# Nanobody mutants against [ribosomal protein bS18]-alanine N-acetyltransferase

The target is [ribosomal protein bS18]-alanine N-acetyltransferase from Rhodobacterales.

Target sequence: MRLSAEELAALSARAYIHMKPWNAPAFAGTLEQPASLLVSEPGGFVLGLVVLDEAEILALATDPSLQRQGVGRRLLEAFEAEASTRGAKTVFLEVAAANSPAQRFYSACGYTLTGRRKGYYRHADGTRDDALLMRRALT

Starting nanobody, numbered sequentially: QWQLVESGGGLVQAGGSLRLSCTASGFTFSRALFGWYRQTAGNEREWVAFISSWGSTLYADSVKGRFTISRDNAKNTVYLQMNSLKPEDTAVYYCAAIAKPEALFSWGQGTPVTVSS

Here is the predicted structure of the unmutated complex.
């Protein structure tokens, strides 16, 4: 089952409590990219891009009401499998250094820290946060 | 306020070249992903080229080998170098951005390109 841009935005709004959720136009516009890869089910999604031998995760969200039921890991594994079918050898993503829950999730799923960009994010109060680059090699 | 402004369009003879620019403001440029699209009257927009925040590029088959997308993070600008232009390339060209972490998708106003035969 594939969620619409409006359904993706509604789920993001429920799931994102520490940052701005993507709205429906952002999902729709991203899905117009031929490199896009969306894996979704009623309780969550992973959206990314597959370009040549690399895949980038742009957004992952799960419904908070389905907490700790493995939805996020299942969706991530499905994303990785489809990306591999399209020729990806690695999957990478960026996460804010302050976003510890996301870092722990990806680490538990086999992703490792491979880079850091200092001051990559700019907060509304003028402070900066680093972007952490995490990667996983696909088999 | 964030916005995208395209420029560089115009009239050119078949076989000629143009360089389109898309200048961005109001979001973190270096983290954004950009695409060029084009649209003829009465048709849906057609994807042309894409560049990731890390510099990876992808092209529609119809423009491979003729068009090059690039970015200059210091100038907050994305370029589309269009070579060996054909009448079929006549369209209004739009820049689009996926801005992270601002969680925005944005279109520019468009810049018209006419390729005469």

All structures here are computer models, and the effects on binding are predicted from them rather than measured.

1. Mutating the binder's threonine 57 to valine, in CDR2, leaves predicted affinity about the same. Thr57 only grazes target Val51, and valine adds an equally faint contact with target Leu52, so the position seems peripheral. The starting design remains the parent.

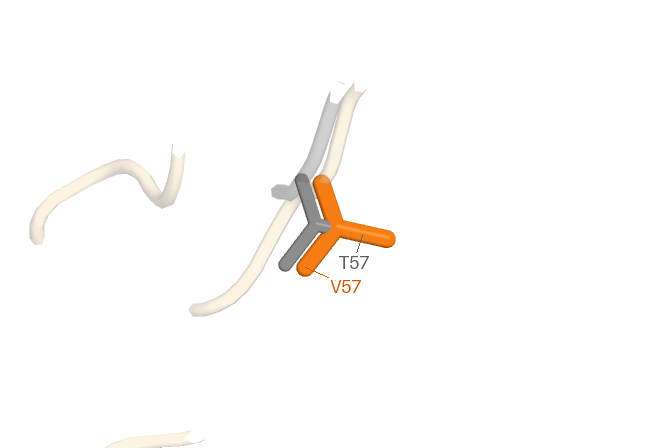
Threonine 57 to valine, with the old side chain gray and the new one orange; target residues, blue in close-ups, are too distant to appear. In every panel, a dashed line is a polar contact in that particular model; the text counts only contacts that most of the models share.

2. With tryptophan 54 to isoleucine, in CDR2, the nanobody is predicted to bind more weakly. Trp54 rests against target Glu56 and Phe92, which a shorter, beta-branched side chain may cover poorly. The mutant cannot be placed reliably enough to check this, and it is dropped.

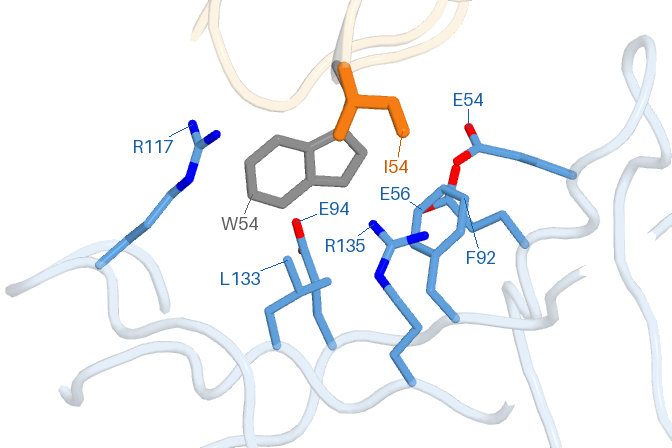
Tryptophan 54 to isoleucine, near target Glu54, Glu56 and Phe92.

3. Leucine 33 to valine in CDR1 and leucine 58 to methionine in CDR2 together make little difference to predicted affinity. Binder position 33 shifts from target Leu58 to Leu49, while Met58 keeps the contact with target Ala35 and adds Val51. These nonpolar contacts appear roughly equivalent, and the parent stays.

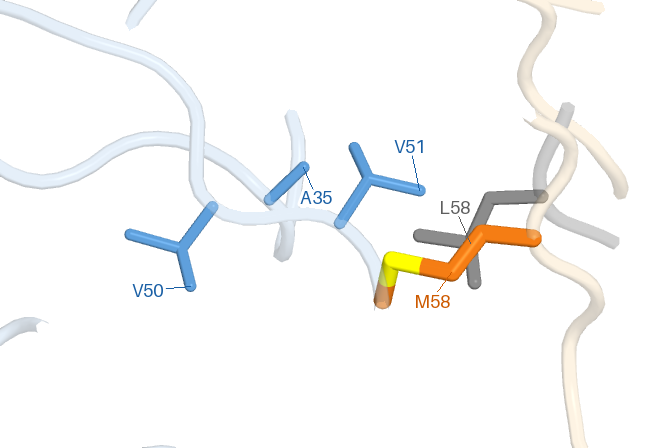
Leucine 58 to methionine, beside target Ala35, Val50 and Val51.

4. Arginine 31 to phenylalanine in CDR1, with phenylalanine 50 to asparagine in CDR2, gives far lower predicted affinity. In the parent, Arg31 forms a salt bridge with target Glu94 and leans on Tyr120 and Tyr121, while Phe50 covers target Gln33, Leu49 and Val51. Either loss could matter, but the mutant has no dependable model. Neither mutation is kept.

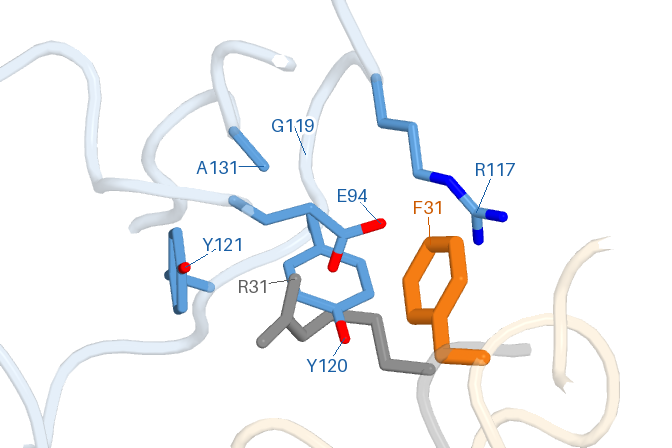
Arginine 31 to phenylalanine, with target Glu94, Arg117, Tyr120 and Tyr121.

5. The proline 101 to alanine mutant, in CDR3, is predicted to bind more tightly and becomes the parent. Pro101 sits against target Tyr121, whereas alanine just brushes Tyr120, so local contacts do not explain the gain. Binder Phe105 now reaches target Thr30, suggesting that the loop settles better without proline's rigid ring.

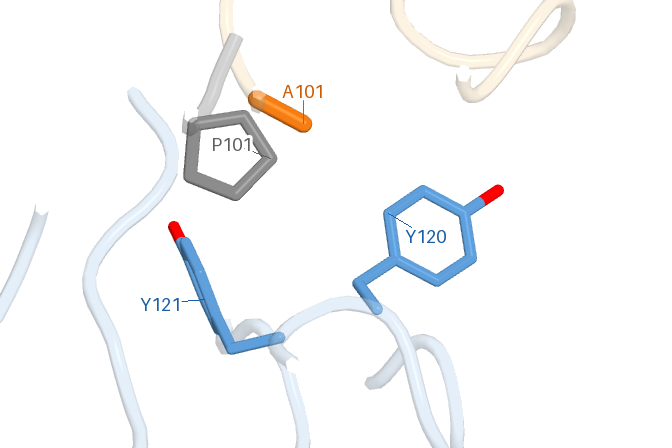
Proline 101 to alanine, next to target Tyr120 and Tyr121.

6. Arginine 31 to isoleucine in CDR1 is combined with serine 53 to alanine, tryptophan 54 to tyrosine and serine 56 to asparagine in CDR2, and predicted affinity hardly moves. Ile31 gives up the salt bridge to target Glu94 but lies against Arg117 and Tyr120. Tyr54 stays on target Phe92 and hydrogen-bonds to Glu94. Asn56 trades target Val51 for Leu52 and a hydrogen bond to Glu54, while Ala53 makes no lasting contact. Binder Thr28 and Leu33 lose their packing, so gains and losses may cancel. The parent is retained.

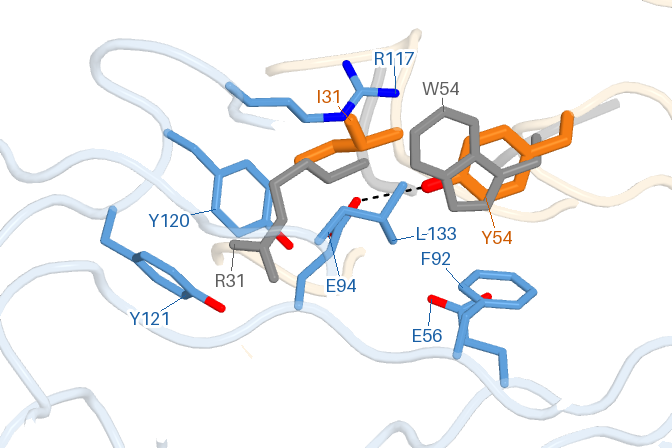
Tryptophan 54 to tyrosine and arginine 31 to isoleucine, among target Phe92, Glu94, Arg117 and Tyr120.

7. Changing phenylalanine 50 to histidine lowers predicted affinity. Histidine hydrogen-bonds to target Gln33 but loses the packing on Leu49 and Val51. These nonpolar strand residues probably suit a hydrophobic ring better, and Phe50 stays.

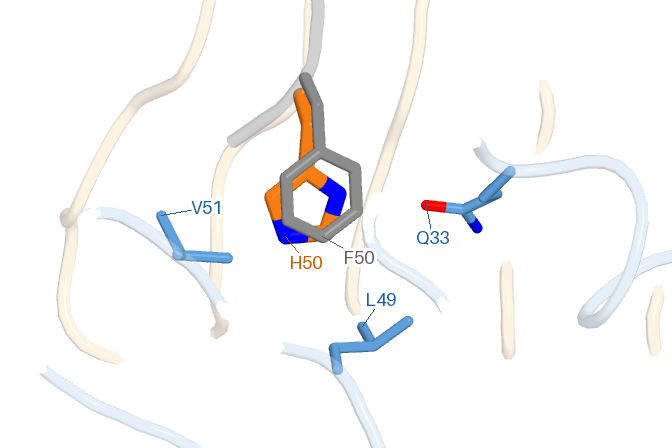
Phenylalanine 50 to histidine, facing target Gln33, Leu49 and Val51.

8. For tryptophan 54 to aspartate, predicted affinity is much lower. The contact with target Phe92 disappears, and the new carboxylate sits near target Glu54, where repulsion is likely. Binder Thr28, Leu33 and Ser56 also lose their packing, suggesting a wider disturbance. The mutant is discarded.

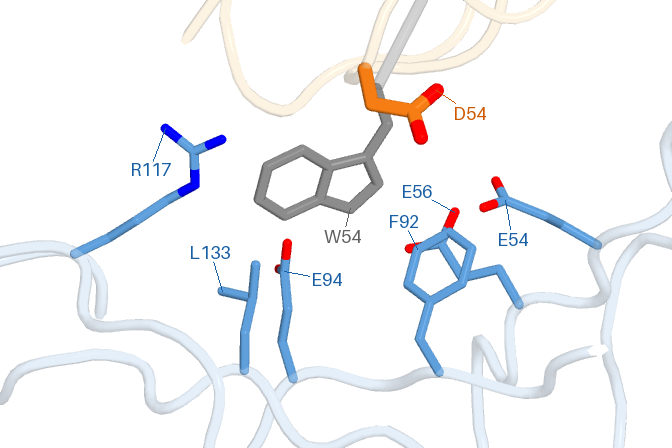
Tryptophan 54 to aspartate, near target Glu54, Glu56, Phe92 and Glu94.

9. Tryptophan 54 to leucine, paired with leucine 104 to methionine in CDR3, is predicted to bind about as tightly as the parent, which stays. Leu54 preserves the contact with target Phe92, and Met104 only skims target Lys20 and Ala26. Leucine may fit better than isoleucine because it branches farther from the backbone, although the two are tested in different backgrounds.

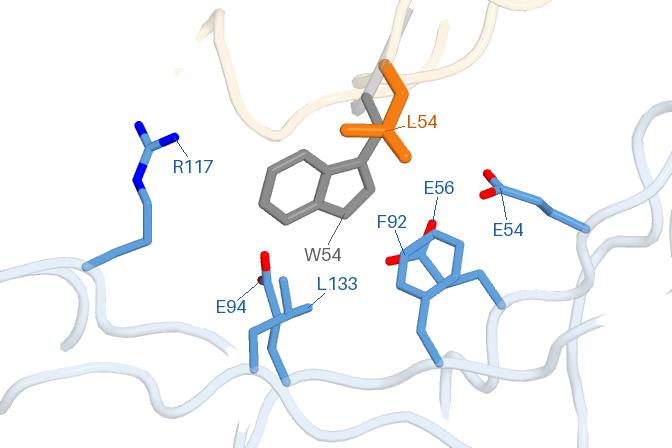
Tryptophan 54 to leucine, with target Glu54, Glu56 and Phe92.

10. Threonine 28 to leucine, arginine 31 to leucine and leucine 33 to histidine, all in CDR1, come with tryptophan 54 to leucine, and predicted affinity is higher. This mutant becomes the parent. His33 keeps the packing on target Leu49 and adds a hydrogen bond to Glu56. Leu31 exchanges the salt bridge with target Glu94 for packing on Arg117, retaining Tyr120, and Leu54 still meets target Phe92. Leu28 loosens the contact with target Tyr120, while binder Ser56 and Ile98 part from target Val51 and Thr30, respectively. The new hydrogen bond plausibly helps, but no mutation is isolated here.

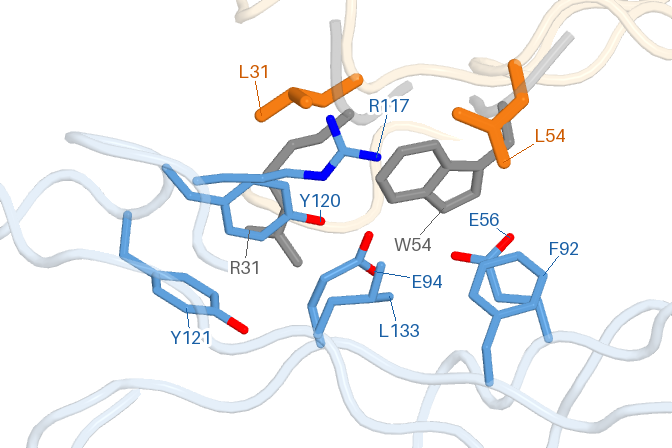
Arginine 31 to leucine and tryptophan 54 to leucine, beside target Phe92, Glu94, Arg117 and Tyr120.

11. Carrying leucine 31 to tryptophan and histidine 33 to phenylalanine, the nanobody is predicted to bind more weakly. Trp31 touches target Arg117 and Tyr120, as leucine does. Phe33 lies against target Leu49, Glu56 and Leu58 but cannot make histidine's hydrogen bond, a possible cause of the decline. Binder Ser56 regains target Val51, and framework Arg45 loses a salt bridge to target Glu32. The pair is not carried forward.

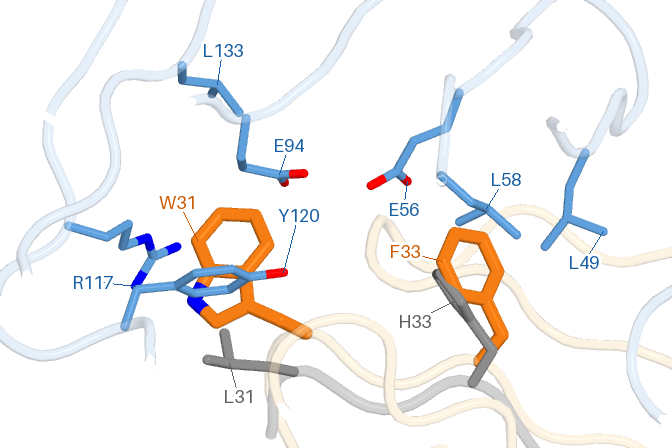
Histidine 33 to phenylalanine and leucine 31 to tryptophan, with target Leu49, Glu56, Arg117 and Tyr120.

12. Leucine 28 to methionine has no appreciable effect on predicted affinity. Leucine makes glancing contact with target Tyr120, and methionine extends this to Gly119 and Arg128 without settling on any of them. Binder Lys100 gains a hydrogen bond to the backbone of target Ile57, with no evident benefit. Leu28 stays.

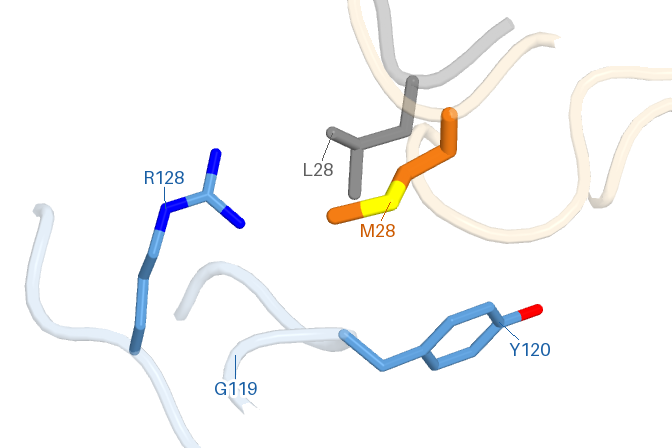
Leucine 28 to methionine, near target Gly119, Tyr120 and Arg128.

13. Mutating lysine 100 to leucine, in CDR3, sharply lowers predicted affinity. Lys100 forms salt bridges with target Glu56 and Glu94 while lying along Leu58. Leucine keeps target Leu58 and adds Trp22, but leaves the acids without this positive partner, which probably accounts for much of the loss. Binder Arg45 and Ile98 also lose target Glu32 and Leu49, respectively. Lys100 is retained.

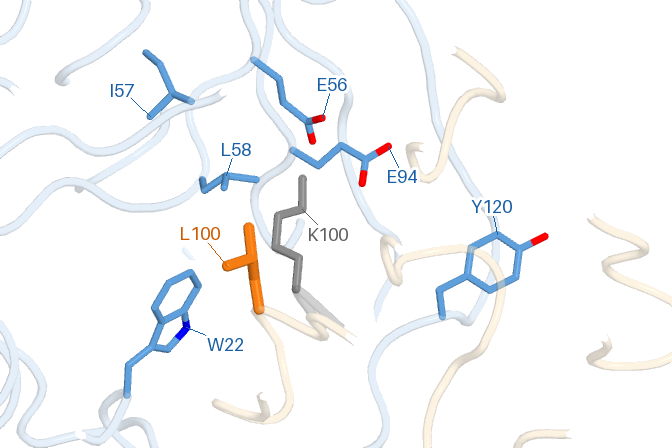
Lysine 100 to leucine, among target Trp22, Glu56, Leu58 and Glu94.

14. With histidine 33 to phenylalanine alone, the mutant is predicted to bind far more weakly and is set aside. Phe33 contacts target Leu49 and Leu58, but the hydrogen bond to Glu56 is gone. Binder Arg45 again loses its salt bridge, though Ile98 regains target Thr30. A ring here apparently needs a polar edge toward the glutamate. The milder decline in mutant 11 suggests that Trp31 partly compensates there.

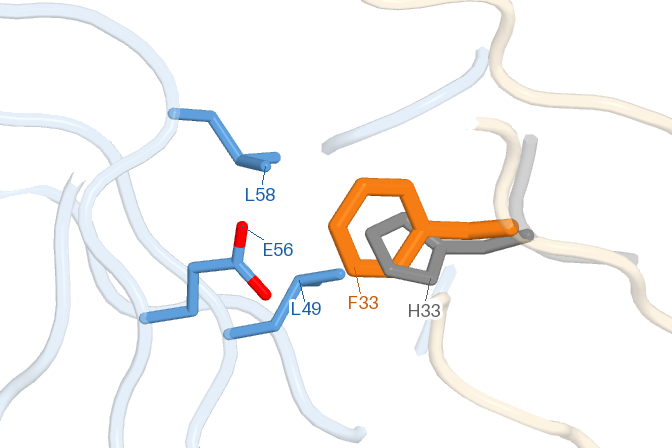
Histidine 33 to phenylalanine, facing target Leu49, Glu56 and Leu58.

15. Combining histidine 33 to phenylalanine, phenylalanine 50 to serine, leucine 54 to serine and phenylalanine 105 to glycine makes predicted affinity far lower. Besides the His33 hydrogen bond donor, this removes side chains that cover target Val51, Phe92 and the helix at Ala26, Gly29 and Thr30. The modelled placement is uncertain, and the loss cannot be divided among the mutations. The parent stands.

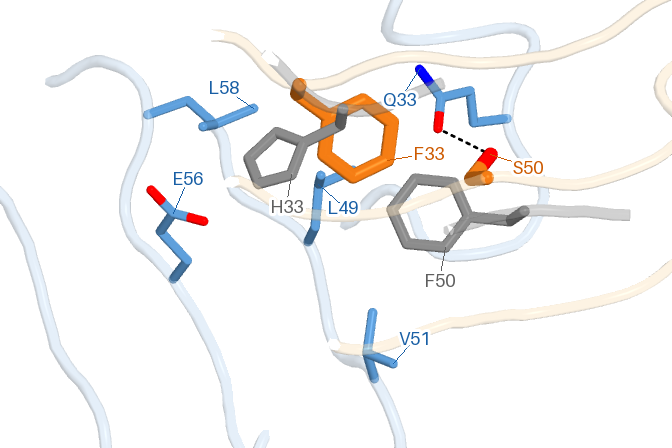
Histidine 33 to phenylalanine and phenylalanine 50 to serine, with target Gln33, Leu49, Val51 and Glu56.

16. Leucine 31 to tryptophan with leucine 54 to tryptophan yields higher predicted affinity, and both are kept. Trp31 holds the contacts with target Arg117 and Tyr120, while Trp54 spreads beyond target Phe92 to Val51, Glu54 and Glu56. The broad rings probably cover these strands more fully than leucines do, though their separate shares are unresolved.

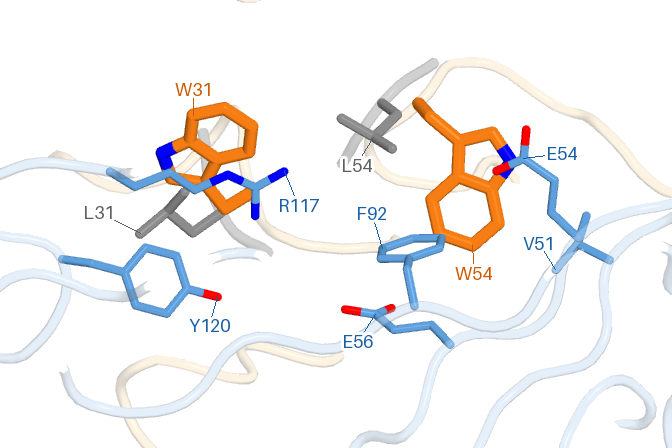
Leucine 54 to tryptophan and leucine 31 to tryptophan, beside target Val51, Glu54, Glu56, Phe92, Arg117 and Tyr120.

Mutant 16 is the best overall and is predicted to bind far more tightly than the start. It differs by Leu28, Trp31, His33 and Ala101, with position 54 back at tryptophan.

Final sequence: QWQLVESGGGLVQAGGSLRLSCTASGFLFSWAHFGWYRQTAGNEREWVAFISSWGSTLYADSVKGRFTISRDNAKNTVYLQMNSLKPEDTAVYYCAAIAKAEALFSWGQGTPVTVSS

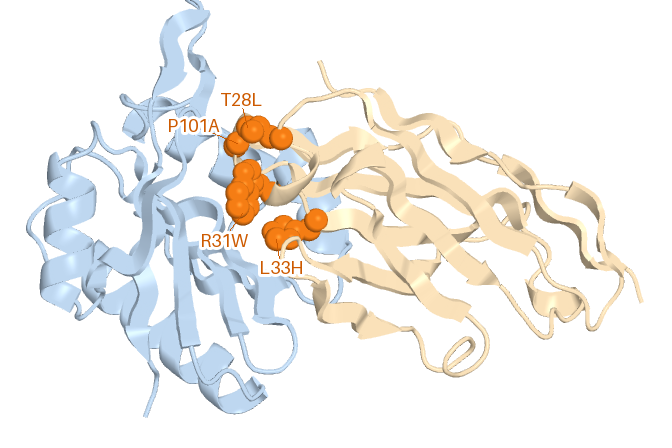
The final complex, with the target pale blue, the binder pale orange and side chains that differ from the start as orange spheres.

The predictions favor a binder that gives the target's acidic strand residues polar partners and surrounds them with aromatic packing. Lys100 supplies a positive charge for target Glu94, and His33 a hydrogen bond to target Glu56. Hydrophobic rings suit binder position 50, over target Val51, and position 54, over target Phe92, where leucine also appears tolerated. Trp31 against target Arg117 and Tyr120 is favored in combination with other mutations, and alanine is preferred to proline at binder position 101. Phe105 covers the target helix, though it is never tested alone, while binder positions 28, 57 and 104 seem to matter little. The predictions argue against aspartate or isoleucine at binder position 54, histidine at 50, and purely hydrophobic replacements for His33 or Lys100.